Student: The target is a bacterial DUF2470 domain-containing protein: MAAYERLTAMNGEEAVRLAASYLKERIPLEVVAEDDHSVTLSGGDGTVTISAHSHGMETAVSVTTDQLRTSRIDIEAQHYLNQLPYQPGDKQRR

The starting antibody Fv, numbered sequentially along each chain, is: VH: QVQLVQSGAEVKKPGSSVKVSCKSSGGSFKINRMSWVRQAPGQGLDWMGGIYVVFGFPAYAQKFQGRVTISADIFSNTAYMELNSLTSEDTAVYFCARNLSGYRAAAMDVWGQGTTVTVSS VL: QSALTQPPAVSGTPGQRVTISCSGSDSNKGFKNVNWYQQFPGTAPKLLIYSSNKRPSVVPDRFSGSKSGTSASLAISGLQSEDEAEYYCAAYDLNKFIWVFGGGTQLTVL

A model of the two together, with the target as the first chain:
């Protein structure tokens, strides 16, 4: 079980939808649950949930997996989070 | 402040293609989503497509799918729109615009000056 | 033919309040957040309202936006001759990552 989070200037619902598209393009995953603020994908390589919530003018995008940090799902999720846009001077989270 | 400066007007023959550039100055180009919007004479605004610059991820309106290619170059801070198989119906002013992602909703807040493309034989 | 429907024209006299409507279909999931753009002839569009009712700081407070159900409205109070322009609503489809514009409304100040 692993968890990751990034602050972003991107709209949260947009970031969640884009995360799902990004991961499905790279890993065989299917949507198993979805709402405006979160999506859960699952496949042979494991299960991942991407969610977002507002914090003032910033958005926090959170990822949780049922895998180890070295799994393919965890690696690709971290690559996605590291590419999220943020303003200069924004705090960056793990 | 962010400015978007587009390439100059073009006159093209039917069947050819056109590639319009949009150079961004000021601000951080990588964090933008860039959009392309056209307007035929006397007509409304018609969104063609856009690209998330950092991801290189384009999306296109169904009307243009298969004919339009949108790209970005982070080294030159420039977005591009290429439209193929031109007809006279593609005669229009083509605008680029920056999407405002940091205001918690997408909005096109900065626009280029427009590029007139005329398709005639 | 647009998924967002606007009246083609509206008019008013100086000092009056006018409204411009924008209607989406039931299938338009992006209609929650409507933007409004102002365009003068021969110029690029200008963002007027975002997130249905928010205004950039450079836009006068006599411009306001609202939304109810599948319908959105731009209101201009204290109408001035320089408000004569074309006005467009737009919504974003978060599933397809595309924008959709309304057909536009020509505002005439009489």
């Amino acid at each position: 079980m692993a968890a990751y989070e990034r602050l972003t200037a991107m709209n949260g619902e947009e970031a969640v939808r884009l995360a799902a598209s990004y991961l499905k393009e790279r890993i065989p995953l299917e949507v198993v649950a979805e709402d405006d603020h979160s999506v859960t994908l699952s496949g042979g390589d494991g299960t991942v949930t991407i969610s977002a919530h507002s914090h003032g003018m910033e958005t926090a995008v959170s990822v949780t997996t049922d895998q180890l940090r070295t799994s393919r799902i965890d690696i690709e999720a971290q690559h996605y989070l590291n590419q999220l846009p943020y303003q200069p001077g924004d705090k960056q989270r793990r | 402040q962010v400015q978007l400066v587009q390439s100059g007007a073009e006159v093209k023959k039917p069947g050819s293609s056109v590639k319009v550039s949009c150079k961004s100055s000021g601000g951080s180009f990588k964090i933008n989503r860039m959009s392309w919007v056209r307007q035929a004479p006397g007509q409304g605004l018609d969104w063609m497509g856009g690209i998330y610059v950092v991801f290189g991820f384009p999306a296109y309106a169904q009307k243009f799918q298969g004919r339009v290619t949108i790209s970005a170059d982070i080294f030159s801070n420039t977005a591009y729109m290429e439209l193929n198989s031109l007809t006279s119906e593609d005669t229009a002013v083509y605008f680029c615009a920056r999407n405002l992602s940091g205001y918690r909703a997408a909005a096109m807040d900065v626009w280029g000056q427009g590029t007139t493309v005329t398709v005639s034989s | 033919q647009s998924a967002l429907t606007q009246p083609p024209a509206v008019s008013g006299t100086p000092g009056q309040r006018v409204t411009i409507s924008c209607s989406g279909s039931d299938s338009n999931k992006g209609f929650k957040n409507v933007n409004w753009y102002q365009q003068f002839p021969g110029t690029a569009p200008k963002l007027l309202i975002y997130s249905s009712n928010k205004r950039p700081s450079v836009v006068p407070d006599r411009f306001s936006g609202s939304k109810s159900g599948t319908s959105a409205s731009l209101a201009i109070s204290g109408l001035q001759s320089e408000d004569e322009a074309e006005y467009y609503c737009a919504a974003y489809d978060l599933n397809k990552f595309i924008w959709v514009f309304g057909g536009g409304t020509q505002l005439t100040v009489l």

Where do they meet?

Tutor: These structures and outcomes are all model predictions, untested by experiment. The site centres on the target's helical Glu13, Glu14, Arg17 and Leu18. VH Tyr52 packs against target Met10, Glu14 and Leu18 and hydrogen-bonds to Glu14. VH Phe55, VH Phe57 and VL Phe97 also meet Leu18, while VL Lys32 forms a salt bridge with target Asp36. This design is our first reference.

Student: Would VH Y52H/VH S101A/VL Y92I make the complex more or less stable?

Tutor: Less stable, by prediction, with no reliable pose. VH Ser101 and VL Tyr92 only graze the target, so I suspect the shorter histidine cannot reproduce Tyr52's packing and hydrogen bond, though no substitution is isolated.

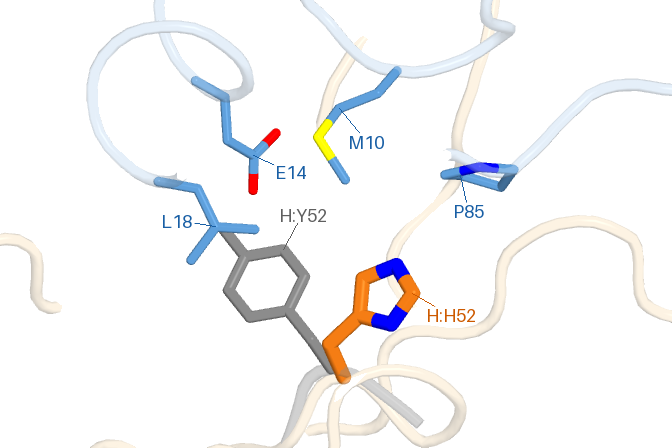
VH Y52H on the reference pose near target Met10, Glu14 and Leu18, with the old side chain gray, the new orange and target residues blue. Here and below, any dashes link polar atoms that lie close in one sampled model; a bond that most other predictions lack is treated as absent in the text.

Student: Is VH I31R/S101G a gain, a loss or neutral?

Tutor: A predicted loss, and the mutant's placement is uncertain. Ile31 in CDR-H1 rests on target Pro85, where a long, charged arginine may fit poorly. Glycine could also loosen CDR-H3.

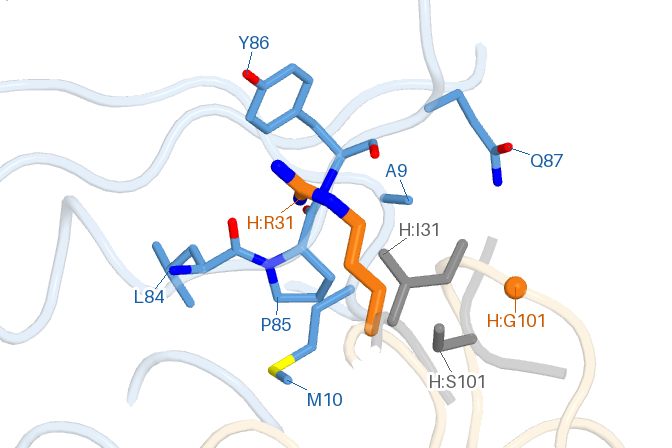
VH I31R/S101G on the reference pose near target Ala9, Met10 and Pro85.

Student: Would VL L94F/N95D be a step backward?

Tutor: Yes, predicted binding worsens, without a dependable pose. In CDR-L3, Leu94 packs on target Glu13 and Glu14, and Asn95 hydrogen-bonds to Arg17. Aspartate might suit that arginine, but the acidic surroundings could repel it.

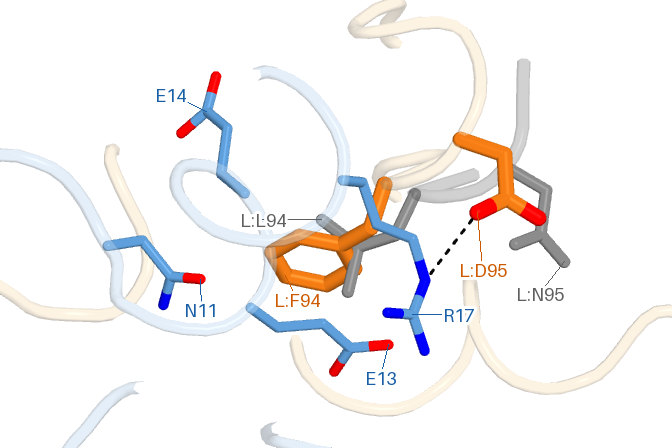
VL L94F/N95D near target Glu13, Glu14 and Arg17.

Student: How would you sort VH G102T/Y103P: stronger, weaker or unchanged?

Tutor: Stronger, as modelled, and it becomes the reference. The backbone hydrogen bond from position 102 moves from target Ala9 to Asn11. Tyr103 had no lasting contact, whereas proline packs on target Ala9, Met57 and Glu58. VH Ser101 now hydrogen-bonds to Glu14 and the Asn11 backbone. Together, the less flexible residues may hold CDR-H3 in a fitting shape.

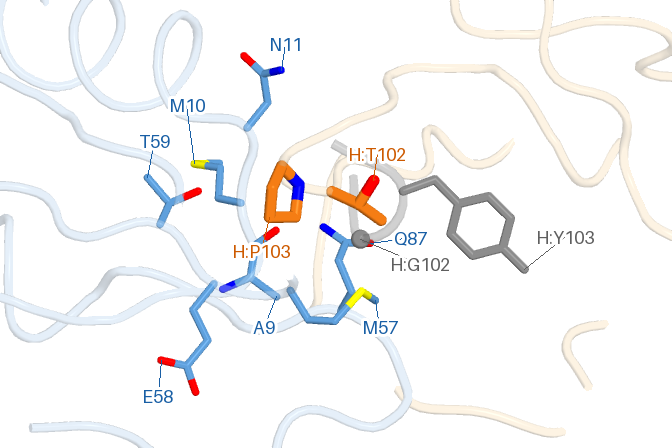
VH G102T/Y103P near target Ala9, Asn11, Met57 and Glu58, with the old binder laid onto the new pose.

Student: Does VH N32F/VL N95R bind worse than the reference?

Tutor: No, predicted binding is about the same, so the reference stays. VH Phe32 adds packing on target Met10 and Pro85. VL Asn95 now only brushes the target, while arginine forms salt bridges with Glu13, Glu34 and Asp36, albeit near positive Arg17. The pose shifts and VL Phe97 loses target Ser21, but the contacts don't clearly explain the tie.

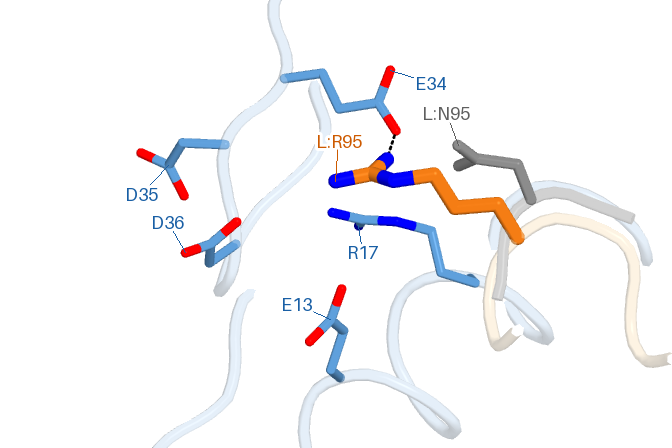
VL N95R near target Glu13, Arg17, Glu34 and Asp36.

Student: Does VH I31N/VH N32F/VL F97L improve recognition?

Tutor: Yes, computed recognition improves, and we keep all three. VH Asn31 packs on target Pro85, which Ile31 had come to touch only lightly, while VH Phe32 makes no steady contact. VL Leu97 keeps target Arg17 and Leu18 but releases Ser21, which VH Phe57 picks up. VL Tyr92 gains packing and a hydrogen bond with target Glu14. The smaller leucine may let its neighbours settle, but the credit can't be divided.

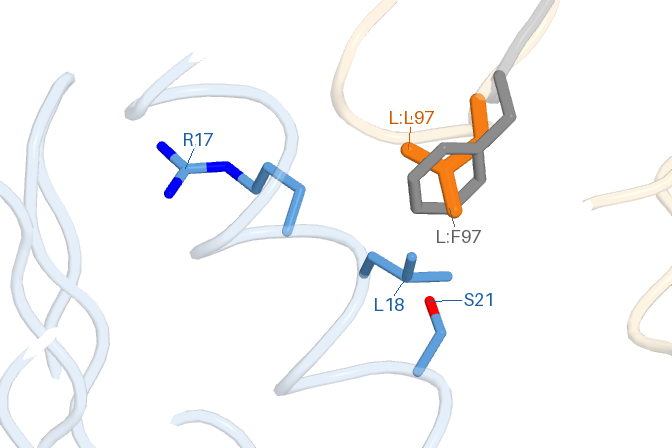
VL F97L near target Arg17, Leu18 and Ser21.

Student: What does VH S101R/T102P/P103M do to the complex's stability?

Tutor: It is predicted to be far less stable, with no trustworthy pose. Arginine replaces the serine that bonds to target Asn11 and Glu14, proline lacks a backbone NH to offer Asn11, and methionine replaces the ring resting on Glu58. Any of these could disrupt the loop's fit.

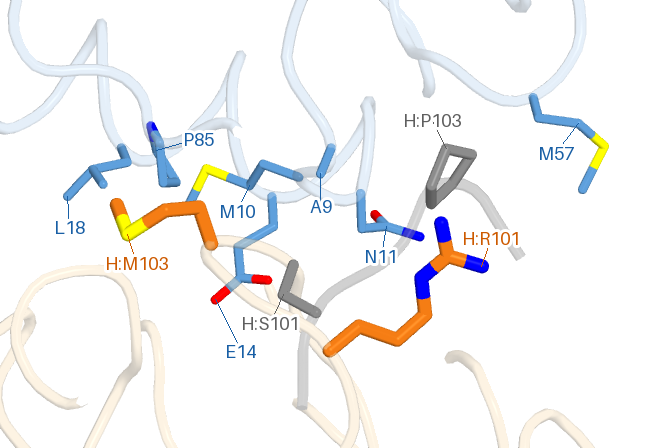
VH S101R/P103M on the reference pose near target Asn11, Glu14 and Met57.

Student: Gain, loss or neutral for VH N31T/VH S101A/VL K32E?

Tutor: A large predicted loss, leaving the pose unresolved. Alanine removes Ser101's hydrogen-bonding hydroxyl, and glutamate reverses the charge that pairs with target Glu13 and Asp36. Both look costly, while threonine's effect beside target Pro85 is unclear.

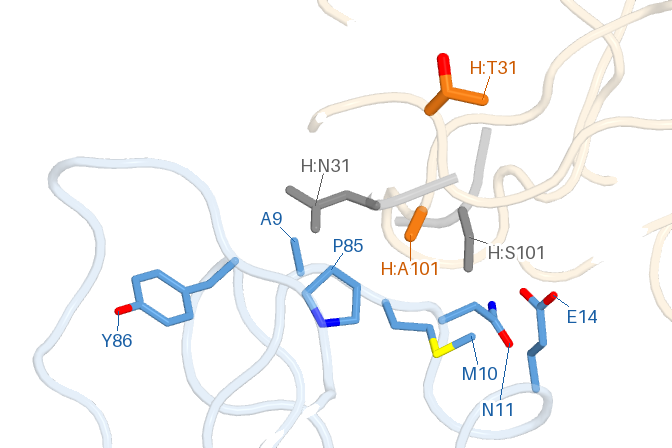
VH N31T/S101A on the reference pose near target Asn11, Glu14 and Pro85.

Student: Is VH Y52T/F57Y a step backward?

Tutor: Yes, predicted binding worsens sharply, and no clear pose emerges. Threonine is probably too short to replace Tyr52 against target Met10, Glu14 and Leu18. Tyr57 also adds a hydroxyl to a ring that packed on target Leu18, Ser21 and Glu25, with unknown effect.

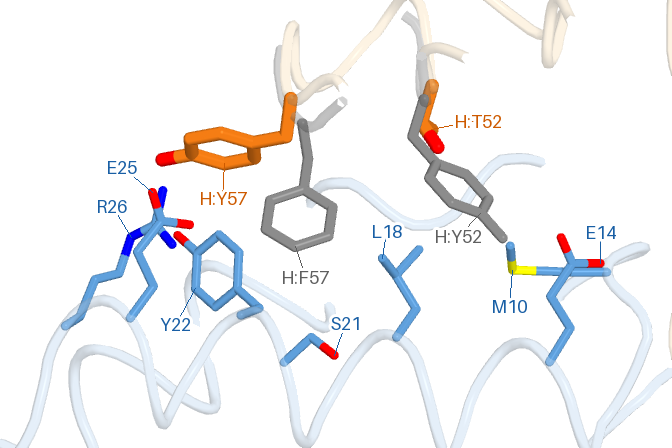
VH Y52T/F57Y on the reference pose near target Met10, Glu14, Leu18 and Ser21.

Student: Stronger, weaker or unchanged with VH S101G/VL L94R?

Tutor: Much weaker, the model says, with no convincing placement. Glycine strips away the serine side chain that bonds to target Asn11 and Glu14. Arginine might seem suited to target Glu13 and Glu14, where Leu94 packs, but any benefit fails to rescue the pair.

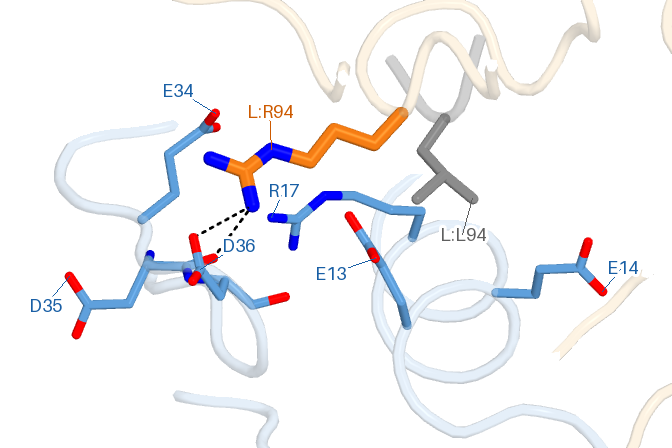
VL L94R near target Glu13, Glu14 and Arg17.

Student: Is VH F57I/VL L97F a worse binder than the reference?

Tutor: Yes, it is expected to bind worse. VH Phe57 packs on target Leu18, Ser21 and Glu25, whereas isoleucine just skims Leu18 and Tyr22. VL Phe97 regains Ser21, and VL Tyr92 loses its hydrogen bond to Glu14. The branched isoleucine may lack the necessary reach.

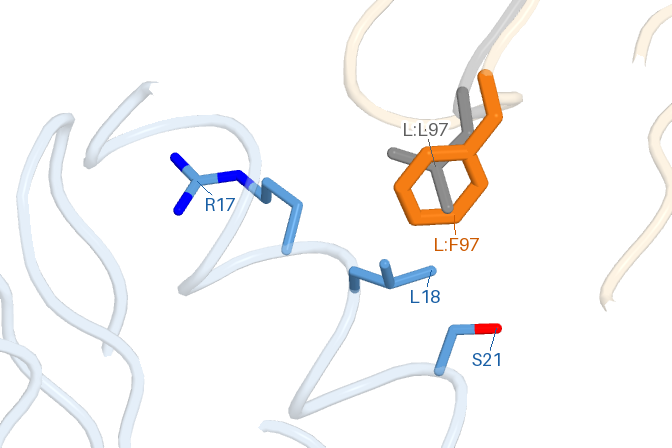
VL L97F near target Arg17, Leu18 and Ser21.

Student: Does VH F57M/A106T improve recognition?

Tutor: Yes, predicted recognition improves, making this the reference. VH Met57 keeps target Leu18 and Ser21 and trades Glu25 for Tyr22, perhaps because its flexible chain follows the helix. Thr106 adds only a faint touch on target Glu14, though it may contribute. VL Tyr92 loses its hydrogen bond here too, so that bond seems dispensable.

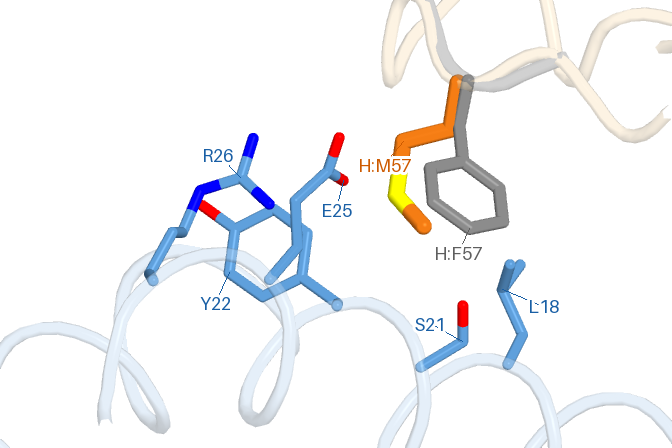
VH F57M near target Leu18, Ser21, Tyr22 and Glu25.

Student: More or less stable with VH S28Q/S101V?

Tutor: Less stable, as computed. Position 28 makes no persistent contact either way. Val101 keeps target Met10 and adds Pro85 but loses serine's hydrogen bonds to Asn11 and Glu14, and VH Pro103 loses target Met57. Nonpolar packing apparently cannot replace that hydroxyl.

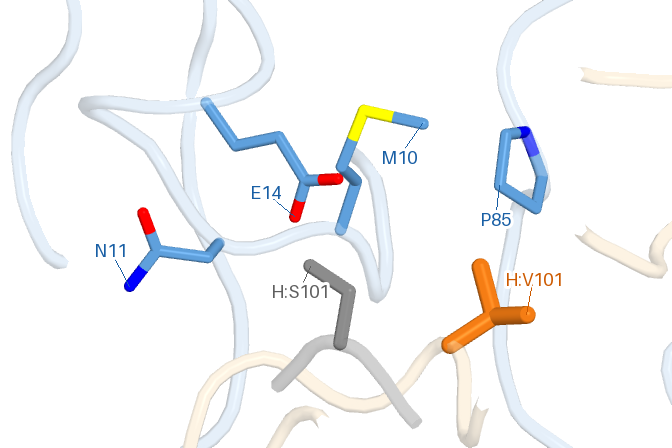
VH S101V near target Met10, Asn11, Glu14 and Pro85.

Student: How would you label VH F55D/VH T102S/VL L97N?

Tutor: A large predicted loss, without a settled pose. VH Phe55 covers target Leu18, Tyr22, Tyr80, Gln83 and Leu84, and VL Leu97 lies on Arg17 and Leu18. Small polar replacements probably suit this largely hydrophobic surface poorly. Serine could in principle keep Thr102's backbone bond to target Asn11.

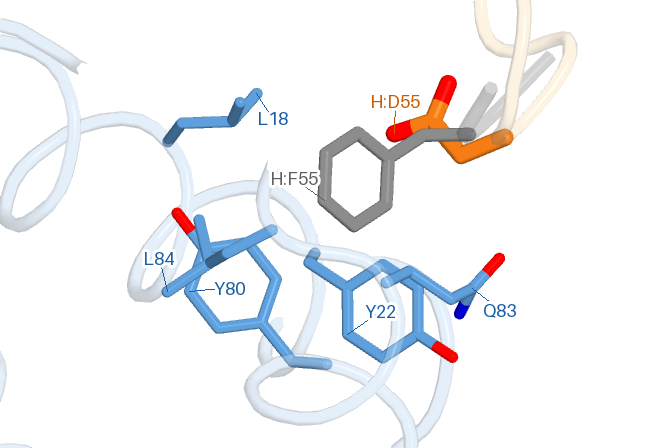
VH F55D on the reference pose near target Leu18, Tyr22, Tyr80 and Leu84.

Student: Would VH A105G/VL L94F/VL N95R be a step backward?

Tutor: No, a predicted step forward, and we keep it. VL Phe94 extends leucine's packing on target Glu13 and Glu14 to Asn11. VL Arg95 replaces glancing contacts with packing on Arg17 and Glu34 and salt bridges to Glu34 and Asp36, despite Arg17's like charge. VH Gly105, like alanine, hardly meets target Asn11. Phe94 fared worse alongside Asp95, and Arg95 appeared in a neutral mutant, so context seems to matter.

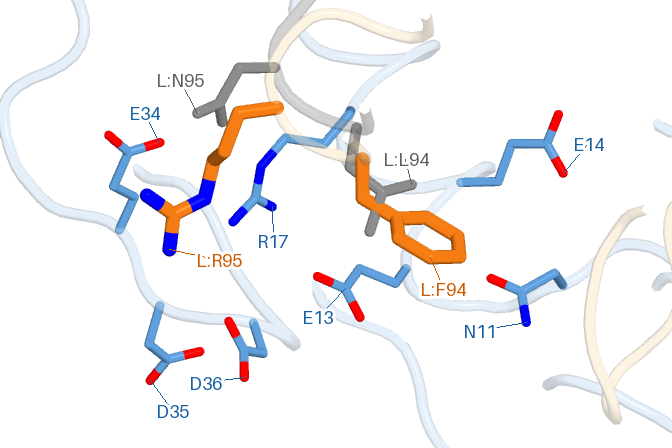
VL L94F/N95R near target Asn11, Glu13, Arg17, Glu34 and Asp36.

Student: Which design is best overall?

Tutor: That last mutant, predicted to bind far better than the start, with a confidently modelled interface: VH: QVQLVQSGAEVKKPGSSVKVSCKSSGGSFKNFRMSWVRQAPGQGLDWMGGIYVVFGMPAYAQKFQGRVTISADIFSNTAYMELNSLTSEDTAVYFCARNLSTPRGTAMDVWGQGTTVTVSS VL: QSALTQPPAVSGTPGQRVTISCSGSDSNKGFKNVNWYQQFPGTAPKLLIYSSNKRPSVVPDRFSGSKSGTSASLAISGLQSEDEAEYYCAAYDFRKLIWVFGGGTQLTVL

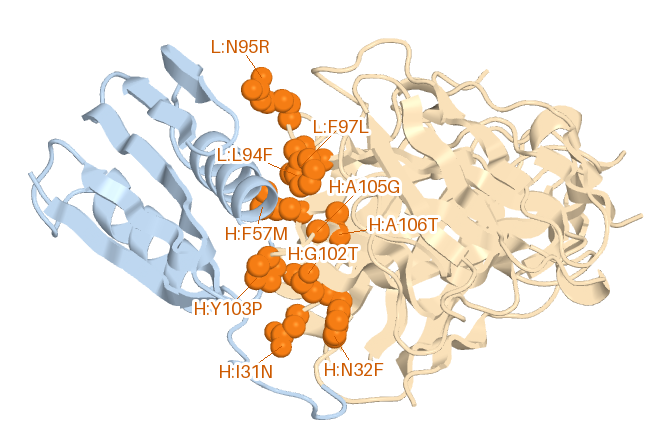
The final complex, target pale blue and binder pale orange, with side chains that differ from the start as orange spheres.

Student: What does this target want from a binder?

Tutor: The predictions favor hydrophobic cover around target Leu18 from VH Tyr52, VH Phe55, VH Met57 and VL Leu97, with Tyr52 also hydrogen-bonding to Glu14. They favor a small hydroxyl at VH 101 for target Asn11 and Glu14, followed by Thr102 and Pro103 against the target's Asn11 loop. Positive VL Lys32 and Arg95 suit acidic Glu13, Glu34 and Asp36 on the target, with VL Phe94 packing alongside and VH Asn31 resting on target Pro85.

They disfavor replacing VH Ser101, shrinking VH Tyr52, putting small polar residues over Leu18, or facing the acidic patch with negative charge. Since every mutant combines substitutions, these single-position preferences remain inferences.